# Side-chain edits in a minibinder against a DUF4913 domain-containing protein

The target is a DUF4913 domain-containing protein from Actinomycetes.

Target sequence: MTGPTMTDPTMTDHPRFGAGYDLDDFEDAAQAPCYGSVDAFVREYLRHMYKRRIDGRTRVWAARWWSYGEAISRLDALWRSWESLRQDPSTGMSVWWRDHADYHMPVLLDPDGVFFDSADDPANTNRRGDPLPYEPPPDGMFPDLR

Starting binder sequence: DEKEEILEILKELHEYFKDAIEAIREALREAKKDGNKEERARLYEMYVFARDALMYLAFLIFKIEEEQ

All structures here are predicted, and every statement about binding rests on a computed assessment of their interfaces rather than on measurement.

## Contacts along the two binder helices

The first step changes glutamate 45 to asparagine in the binder's second helix, and the predicted effect is positive. Glu45 lies against target Arg16 and Phe17, whereas Asn45 only grazes target Thr7. Binder Leu28 and Arg29 also lose their packing against target Glu27 and Gln31, respectively, so the contacts do not explain the gain. The variant becomes the parent sequence, on which further edits are made.

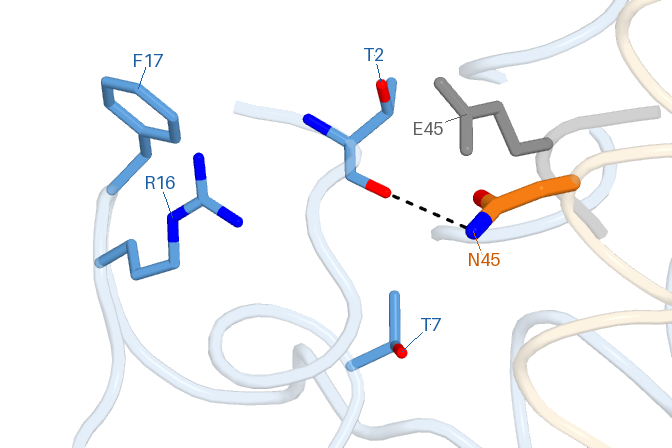
Glutamate 45 to asparagine with target Thr7, Arg16 and Phe17, showing the old side chain in gray, the new one in orange and target residues in blue. In every panel, a dashed line is a polar contact in that particular model; a bond that most other predictions lack is treated as absent in the text.

Changing lysine 18 to valine in the first helix and tyrosine 47 to glutamine in the second has a negative predicted effect. In the parent, Lys18 rests on target Pro143 and Tyr47 on target Ala30. The variant cannot be placed reliably on the target, perhaps because the smaller side chains cover less of these nonpolar residues. Neither edit is kept.

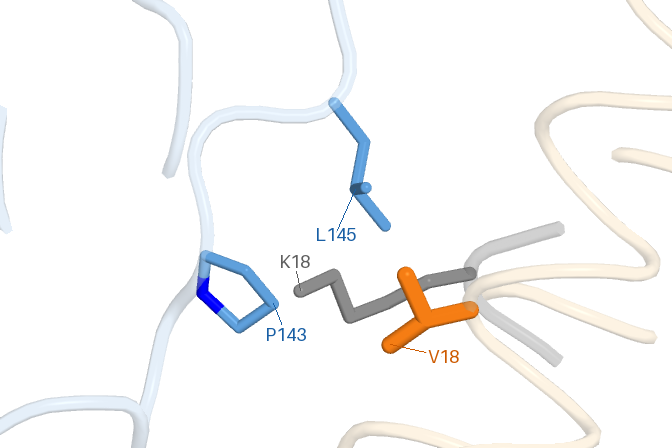
Lysine 18 to valine, with target Pro143 and Leu145.

For methionine 55 to leucine, in the second helix, the predicted effect is strongly positive. Leu55 keeps methionine's contacts with target Ile72 and Asp76 and adds target Phe142. The branched, less flexible side chain probably fits better between the target's helix and its C-terminal loop. The edit joins the parent sequence.

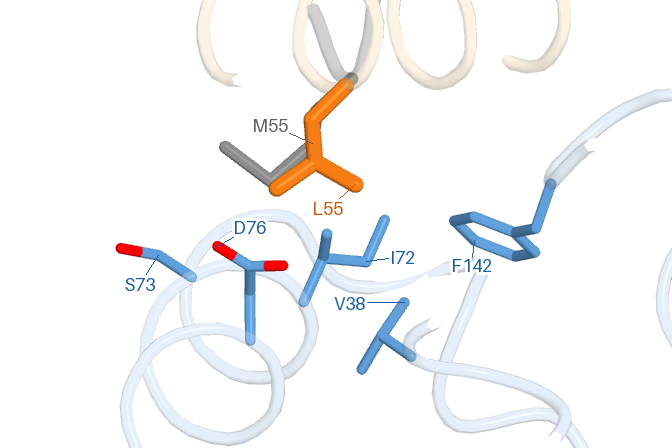
Methionine 55 to leucine, with target Ile72, Asp76 and Phe142.

The next step combines arginine 25 to valine with leucine 28 to asparagine, both in the first helix, and the predicted effect is strongly negative. Arg25 hydrogen-bonds to the target backbone at Ala30, Gln31 and Leu145, while Leu28 only brushes target Glu27 and Gln31. No dependable binding arrangement emerges for the variant. Valine's side chain can neither span that distance nor form hydrogen bonds, making it the likelier cause, though the edits are not separated. Both are discarded.

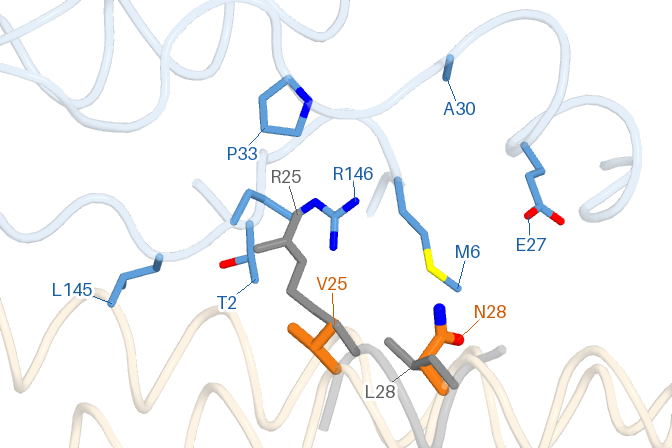
Arginine 25 to valine and leucine 28 to asparagine, with target Glu27, Ala30 and Leu145.

Arginine 25 to tyrosine, together with tyrosine 44 to phenylalanine, has a strongly negative predicted effect. The parent's Tyr44, on the second helix, sits against target Phe26, but the variant's position on the target is again uncertain. A rigid tyrosine at position 25 probably cannot reproduce arginine's links to separate stretches of target backbone. The parent sequence stands.

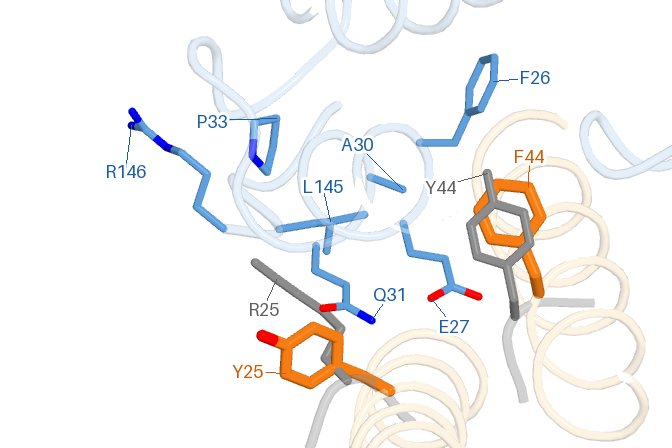
Arginine 25 to tyrosine and tyrosine 44 to phenylalanine, with target Phe26, Ala30, Gln31 and Leu145.

When tyrosine 44 to phenylalanine is paired with arginine 51 to histidine, also in the second helix, the predicted effect is negative. Phe44 still meets target Phe26, which points to position 25 as the main problem in the preceding step. His51 replaces arginine's salt bridge to target Asp76 with a hydrogen bond, keeps target Trp79 and trades target Leu145 for packing against target Arg80. Binder Arg25 also loses a hydrogen bond to target Gln31. The lost salt bridge may outweigh relief from Arg80's like charge, and the pair is dropped.

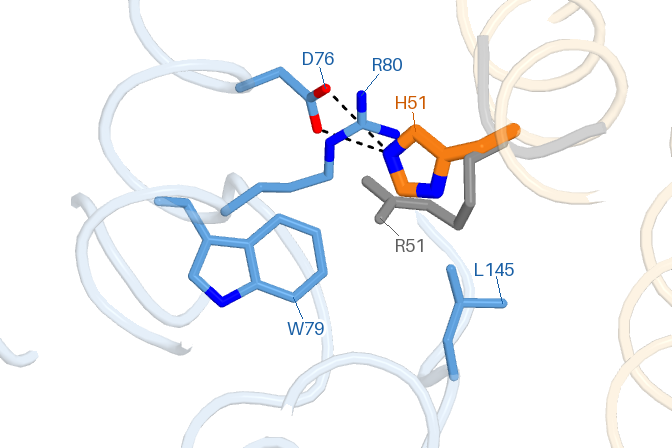
Arginine 51 to histidine, with target Asp76, Trp79, Arg80 and Leu145.

A negative predicted effect follows from leucine 28 to isoleucine with phenylalanine 62 to tyrosine. Ile28 sits more closely against target Glu27, and Tyr62, late in the second helix, retains phenylalanine's contacts with target Trp66, Ser67, Pro138 and Met141. The contacts offer no clear reason for the decline, and neither edit is retained.

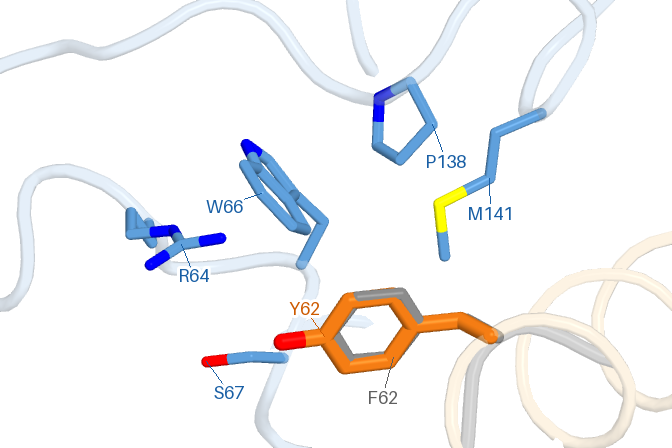
Phenylalanine 62 to tyrosine, with target Trp66, Ser67, Pro138 and Met141.

## The target's C-terminal loop and neighboring helices

Glutamate 22 to phenylalanine, in the first helix, gives a positive predicted effect. Glu22 has no consistent partner, whereas Phe22 lies against target Leu145 and Arg146. The binder shifts, and its Arg25 exchanges hydrogen bonds to target Ala30 and Gln31 for packing along Ala30, Gln31 and Ala32. An aromatic ring suits both a leucine and the long side chain of an arginine, which plausibly accounts for the gain. Phe22 is carried forward.

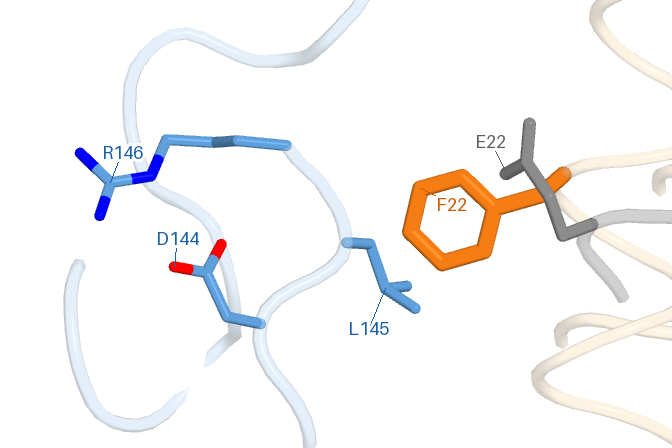
Glutamate 22 to phenylalanine, with target Asp144, Leu145 and Arg146.

With arginine 51 to histidine and leucine 54 to tyrosine, the predicted effect is strongly negative. Arg51 has no salt bridge in this parent, so losing one cannot be the explanation here. His51 keeps target Trp79 and Arg80 and hydrogen-bonds to target Asp76, while Tyr54, a turn further along, inherits leucine's contacts with target Pro143 and Leu145. Binder Leu28, however, leaves target Ala29 and Ala30, and binder Arg25 regains its earlier hydrogen bonds. The bulkier tyrosine may disturb how the binder sits. Both edits are set aside.

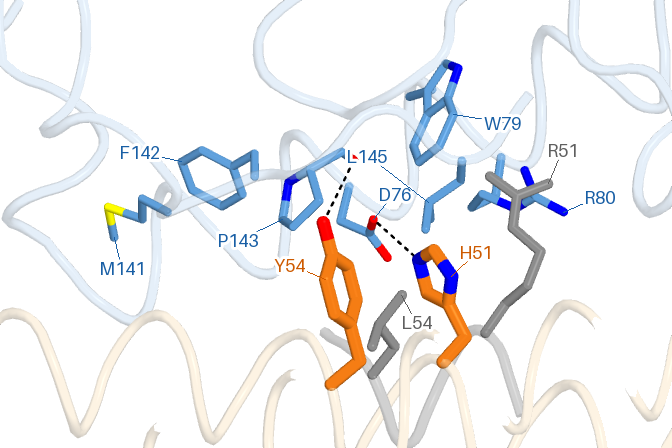
Arginine 51 to histidine and leucine 54 to tyrosine, with target Asp76, Trp79, Arg80, Pro143 and Leu145.

Arginine 40 to glutamate and phenylalanine 62 to aspartate, at opposite ends of the second helix, together have a strongly negative predicted effect. The parent's Arg40 covers target Phe26 and forms a salt bridge with target Glu27. The variant finds no reliable placement. Glu40 could repel Glu27, and Asp62 would put a charge against target Trp66, Pro138 and Met141, so either edit may contribute. The parent is unchanged.

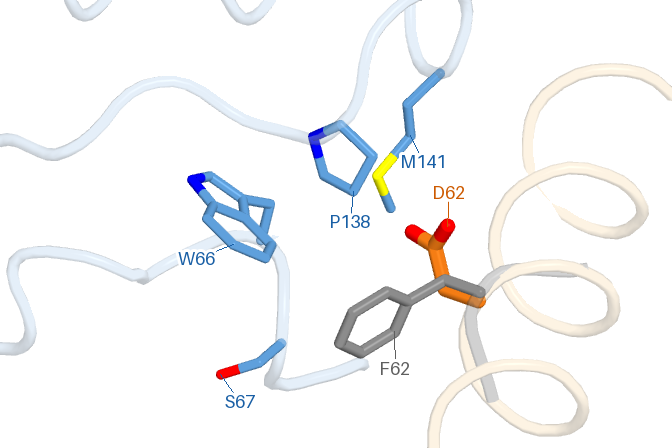
Phenylalanine 62 to aspartate, with the variant overlaid on the parent's pose beside target Trp66, Ser67, Pro138 and Met141.

For arginine 40 to lysine alone, the predicted effect is essentially neutral. Lys40 stays on target Phe26 but forms no salt bridge with target Glu27, and binder Arg25 loses its packing against target Gln31. The salt bridge therefore appears dispensable. Arg40 remains in the parent sequence.

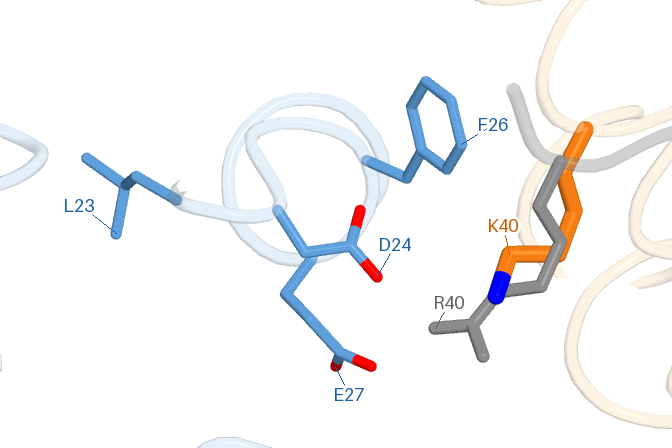
Arginine 40 to lysine, with target Phe26 and Glu27.

The predicted effect of leucine 54 to glutamine with leucine 55 to phenylalanine is strongly negative. In the parent, these leucines together cover target Ile72, Asp76, Phe142, Pro143 and Leu145. The variant has no well-defined position on the target. Glutamine may be too polar for this largely hydrophobic surface, or phenylalanine too large, and both leucines stay.

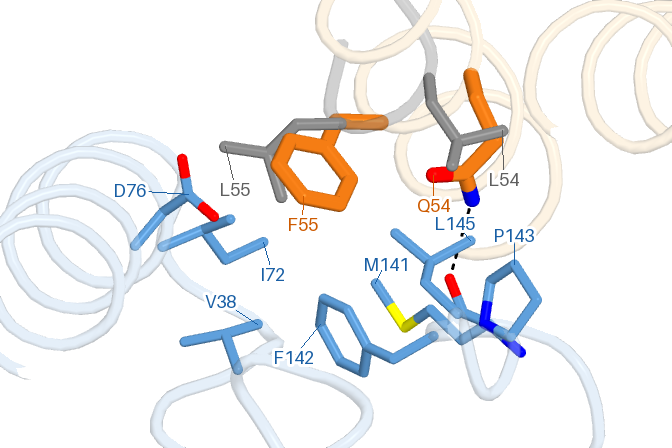
Leucine 54 to glutamine and leucine 55 to phenylalanine, with target Ile72, Asp76, Phe142, Pro143 and Leu145.

## The first binder helix and the flanks of the interface

Leucine 28 to lysine has a strongly negative predicted effect. Leu28 now rests on target Ala29 and Ala30, while Lys28 makes only glancing contact with target Glu27 and Ala30. The binder shifts, and its Lys32 loses a salt bridge to Glu27. Despite the nearby acidic residue, this position seems to need a nonpolar fit against the alanines. The edit is not kept.

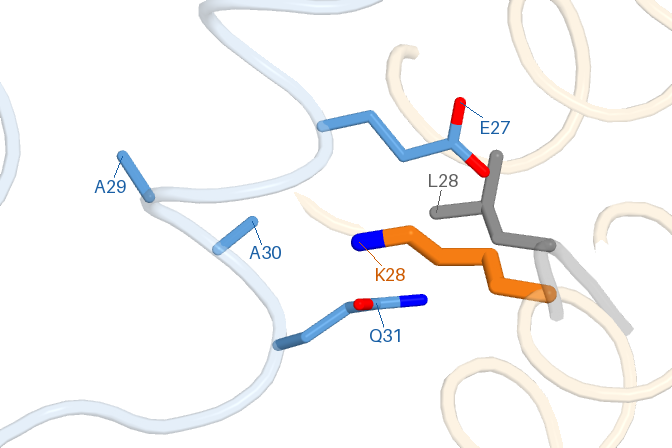
Leucine 28 to lysine, with target Glu27, Ala29 and Ala30.

Combining leucine 28 to isoleucine with leucine 54 to valine, the next step has a strongly negative predicted effect. Ile28 moves from the target's alanines to its Glu27, and the shorter Val54 scarcely reaches target Pro143 and Leu145. As the binder shifts, its Ile21 loses target Leu145 and its Phe22 loses target Arg146. New polar contacts with target Asp28 and Gln31 apparently do not make up for the lost packing, and the parent sequence is retained.

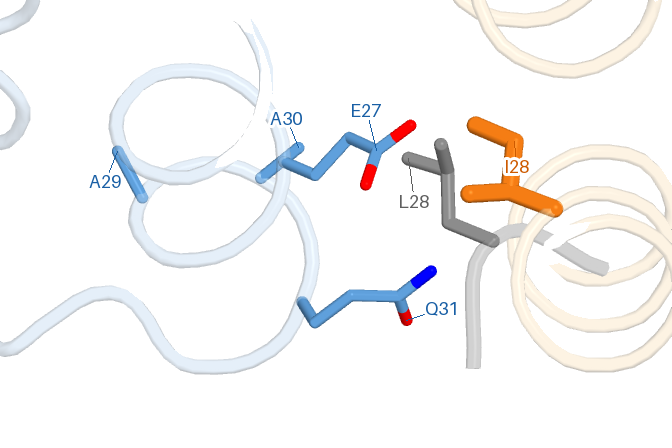
Leucine 28 to isoleucine, with target Glu27, Ala29, Ala30 and Gln31.

At the end of the first helix, lysine 32 to proline has a roughly neutral predicted effect. Pro32 gives up lysine's packing and salt bridge with target Glu27, while binder Arg29 gains contact with target Ala30. As at position 40, pairing with Glu27 seems to matter little. The parent keeps Lys32.

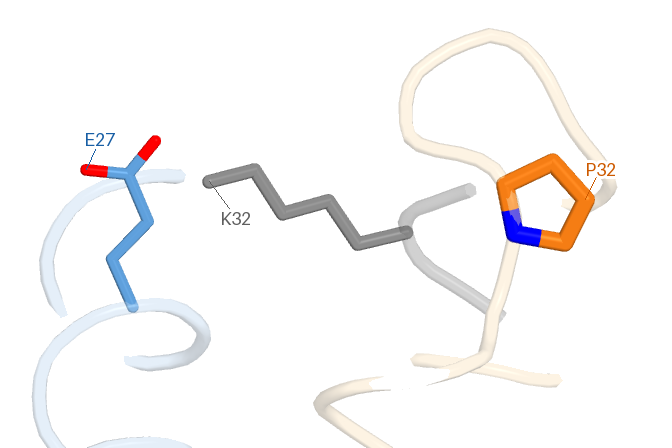
Lysine 32 to proline, with target Glu27.

For phenylalanine 22 to aspartate, the predicted effect is strongly negative. Asp22 loses target Leu145 and Arg146 and, like the original glutamate, has no lasting partner. The binder shifts, its Arg25 returns to hydrogen bonding with target Ala30 and Gln31, and its Leu28 leaves target Ala29. This site appears to reward an aromatic surface over a charge opposite to that of Arg146, and Phe22 stays.

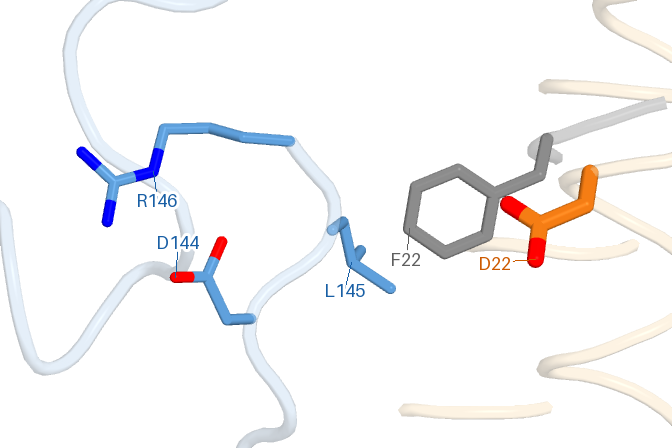
Phenylalanine 22 to aspartate, with target Asp144, Leu145 and Arg146.

On its own, leucine 28 to isoleucine has a negative predicted effect. Ile28 keeps target Ala30 but loses Ala29, while binder Tyr44 and Phe62 lose target Asp25 and Pro138, respectively. Branching closer to the backbone probably gives a poorer fit. The decline is smaller than when Val54 accompanies this edit, suggesting that valine adds its own cost. Leu28 is retained.

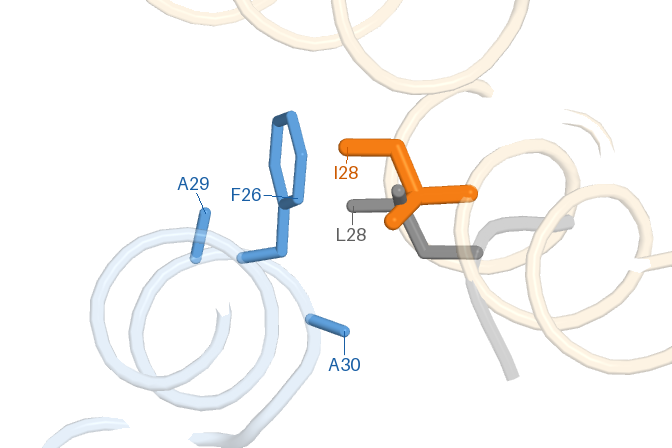
Leucine 28 to isoleucine, with target Phe26, Ala29 and Ala30.

Histidine 14 to lysine in the first helix, together with arginine 40 to leucine, has a positive predicted effect. His14 lies against target Pro143, whereas the longer Lys14 hydrogen-bonds to the target backbone at Gly140 and Met141. Leu40 keeps target Phe26 without the salt bridge to target Glu27. The new hydrogen bonds, a more hydrophobic partner for Phe26, or both may explain the gain. Both edits are carried forward.

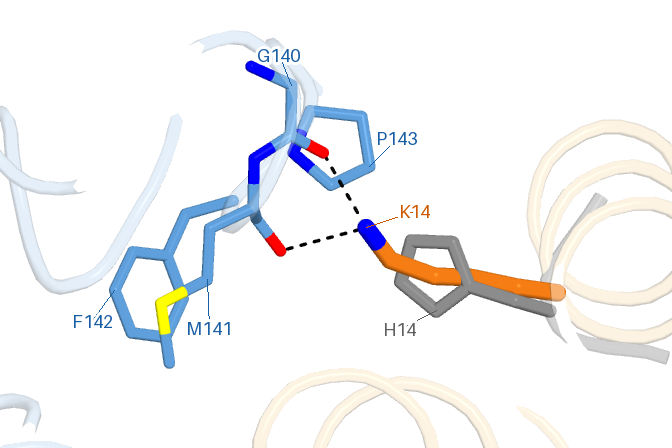
Histidine 14 to lysine, with target Gly140, Met141 and Pro143.

## What the target asks of a binder

The best design carries Lys14, Phe22, Leu40, Asn45 and Leu55. Its interface is modelled with confidence, and its predicted binding is far better than that of the starting design.

Final binder sequence: DEKEEILEILKELKEYFKDAIFAIREALREAKKDGNKEELARLYNMYVFARDALLYLAFLIFKIEEEQ

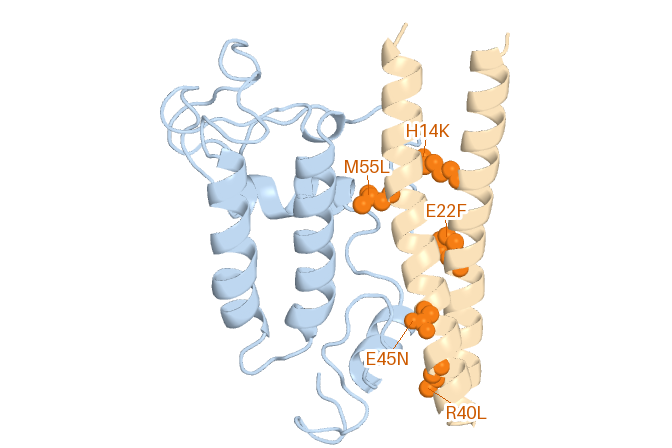
The final complex, with the target in pale blue, the binder in pale orange and side chains that differ from the start as orange spheres.

The predictions favor close hydrophobic coverage of the target's C-terminal loop and the helix beside it. On the binder, this means leucine at 55 against target Ile72 and Phe142, leucine at 54 against target Pro143 and Leu145, and phenylalanine at 22 against target Leu145 and Arg146. Binder Phe59 and Phe62 extend this coverage toward target Tyr68 and Trp66, although neither is tested alone.

On the target's N-terminal side, the predictions favor binder Leu28 against target Ala29 and Ala30, and a side chain at 40 that covers target Phe26, with no need for a charge. In the final model, binder Tyr44 also lies on Phe26, and binder Asn45 hydrogen-bonds to target Tyr21. Long basic side chains appear suited to binder positions 14 and 25, where they reach the backbone of the C-terminal loop, though this evidence comes from paired edits.

The predictions disfavor acidic residues at binder position 22, and lysine or isoleucine at 28. Less certainly, they argue against replacing binder Arg25, Arg51 or Leu54, or placing a charge at 62. Salt bridges to target Glu27 appear to add little, and the shape of the nonpolar contacts seems to matter more.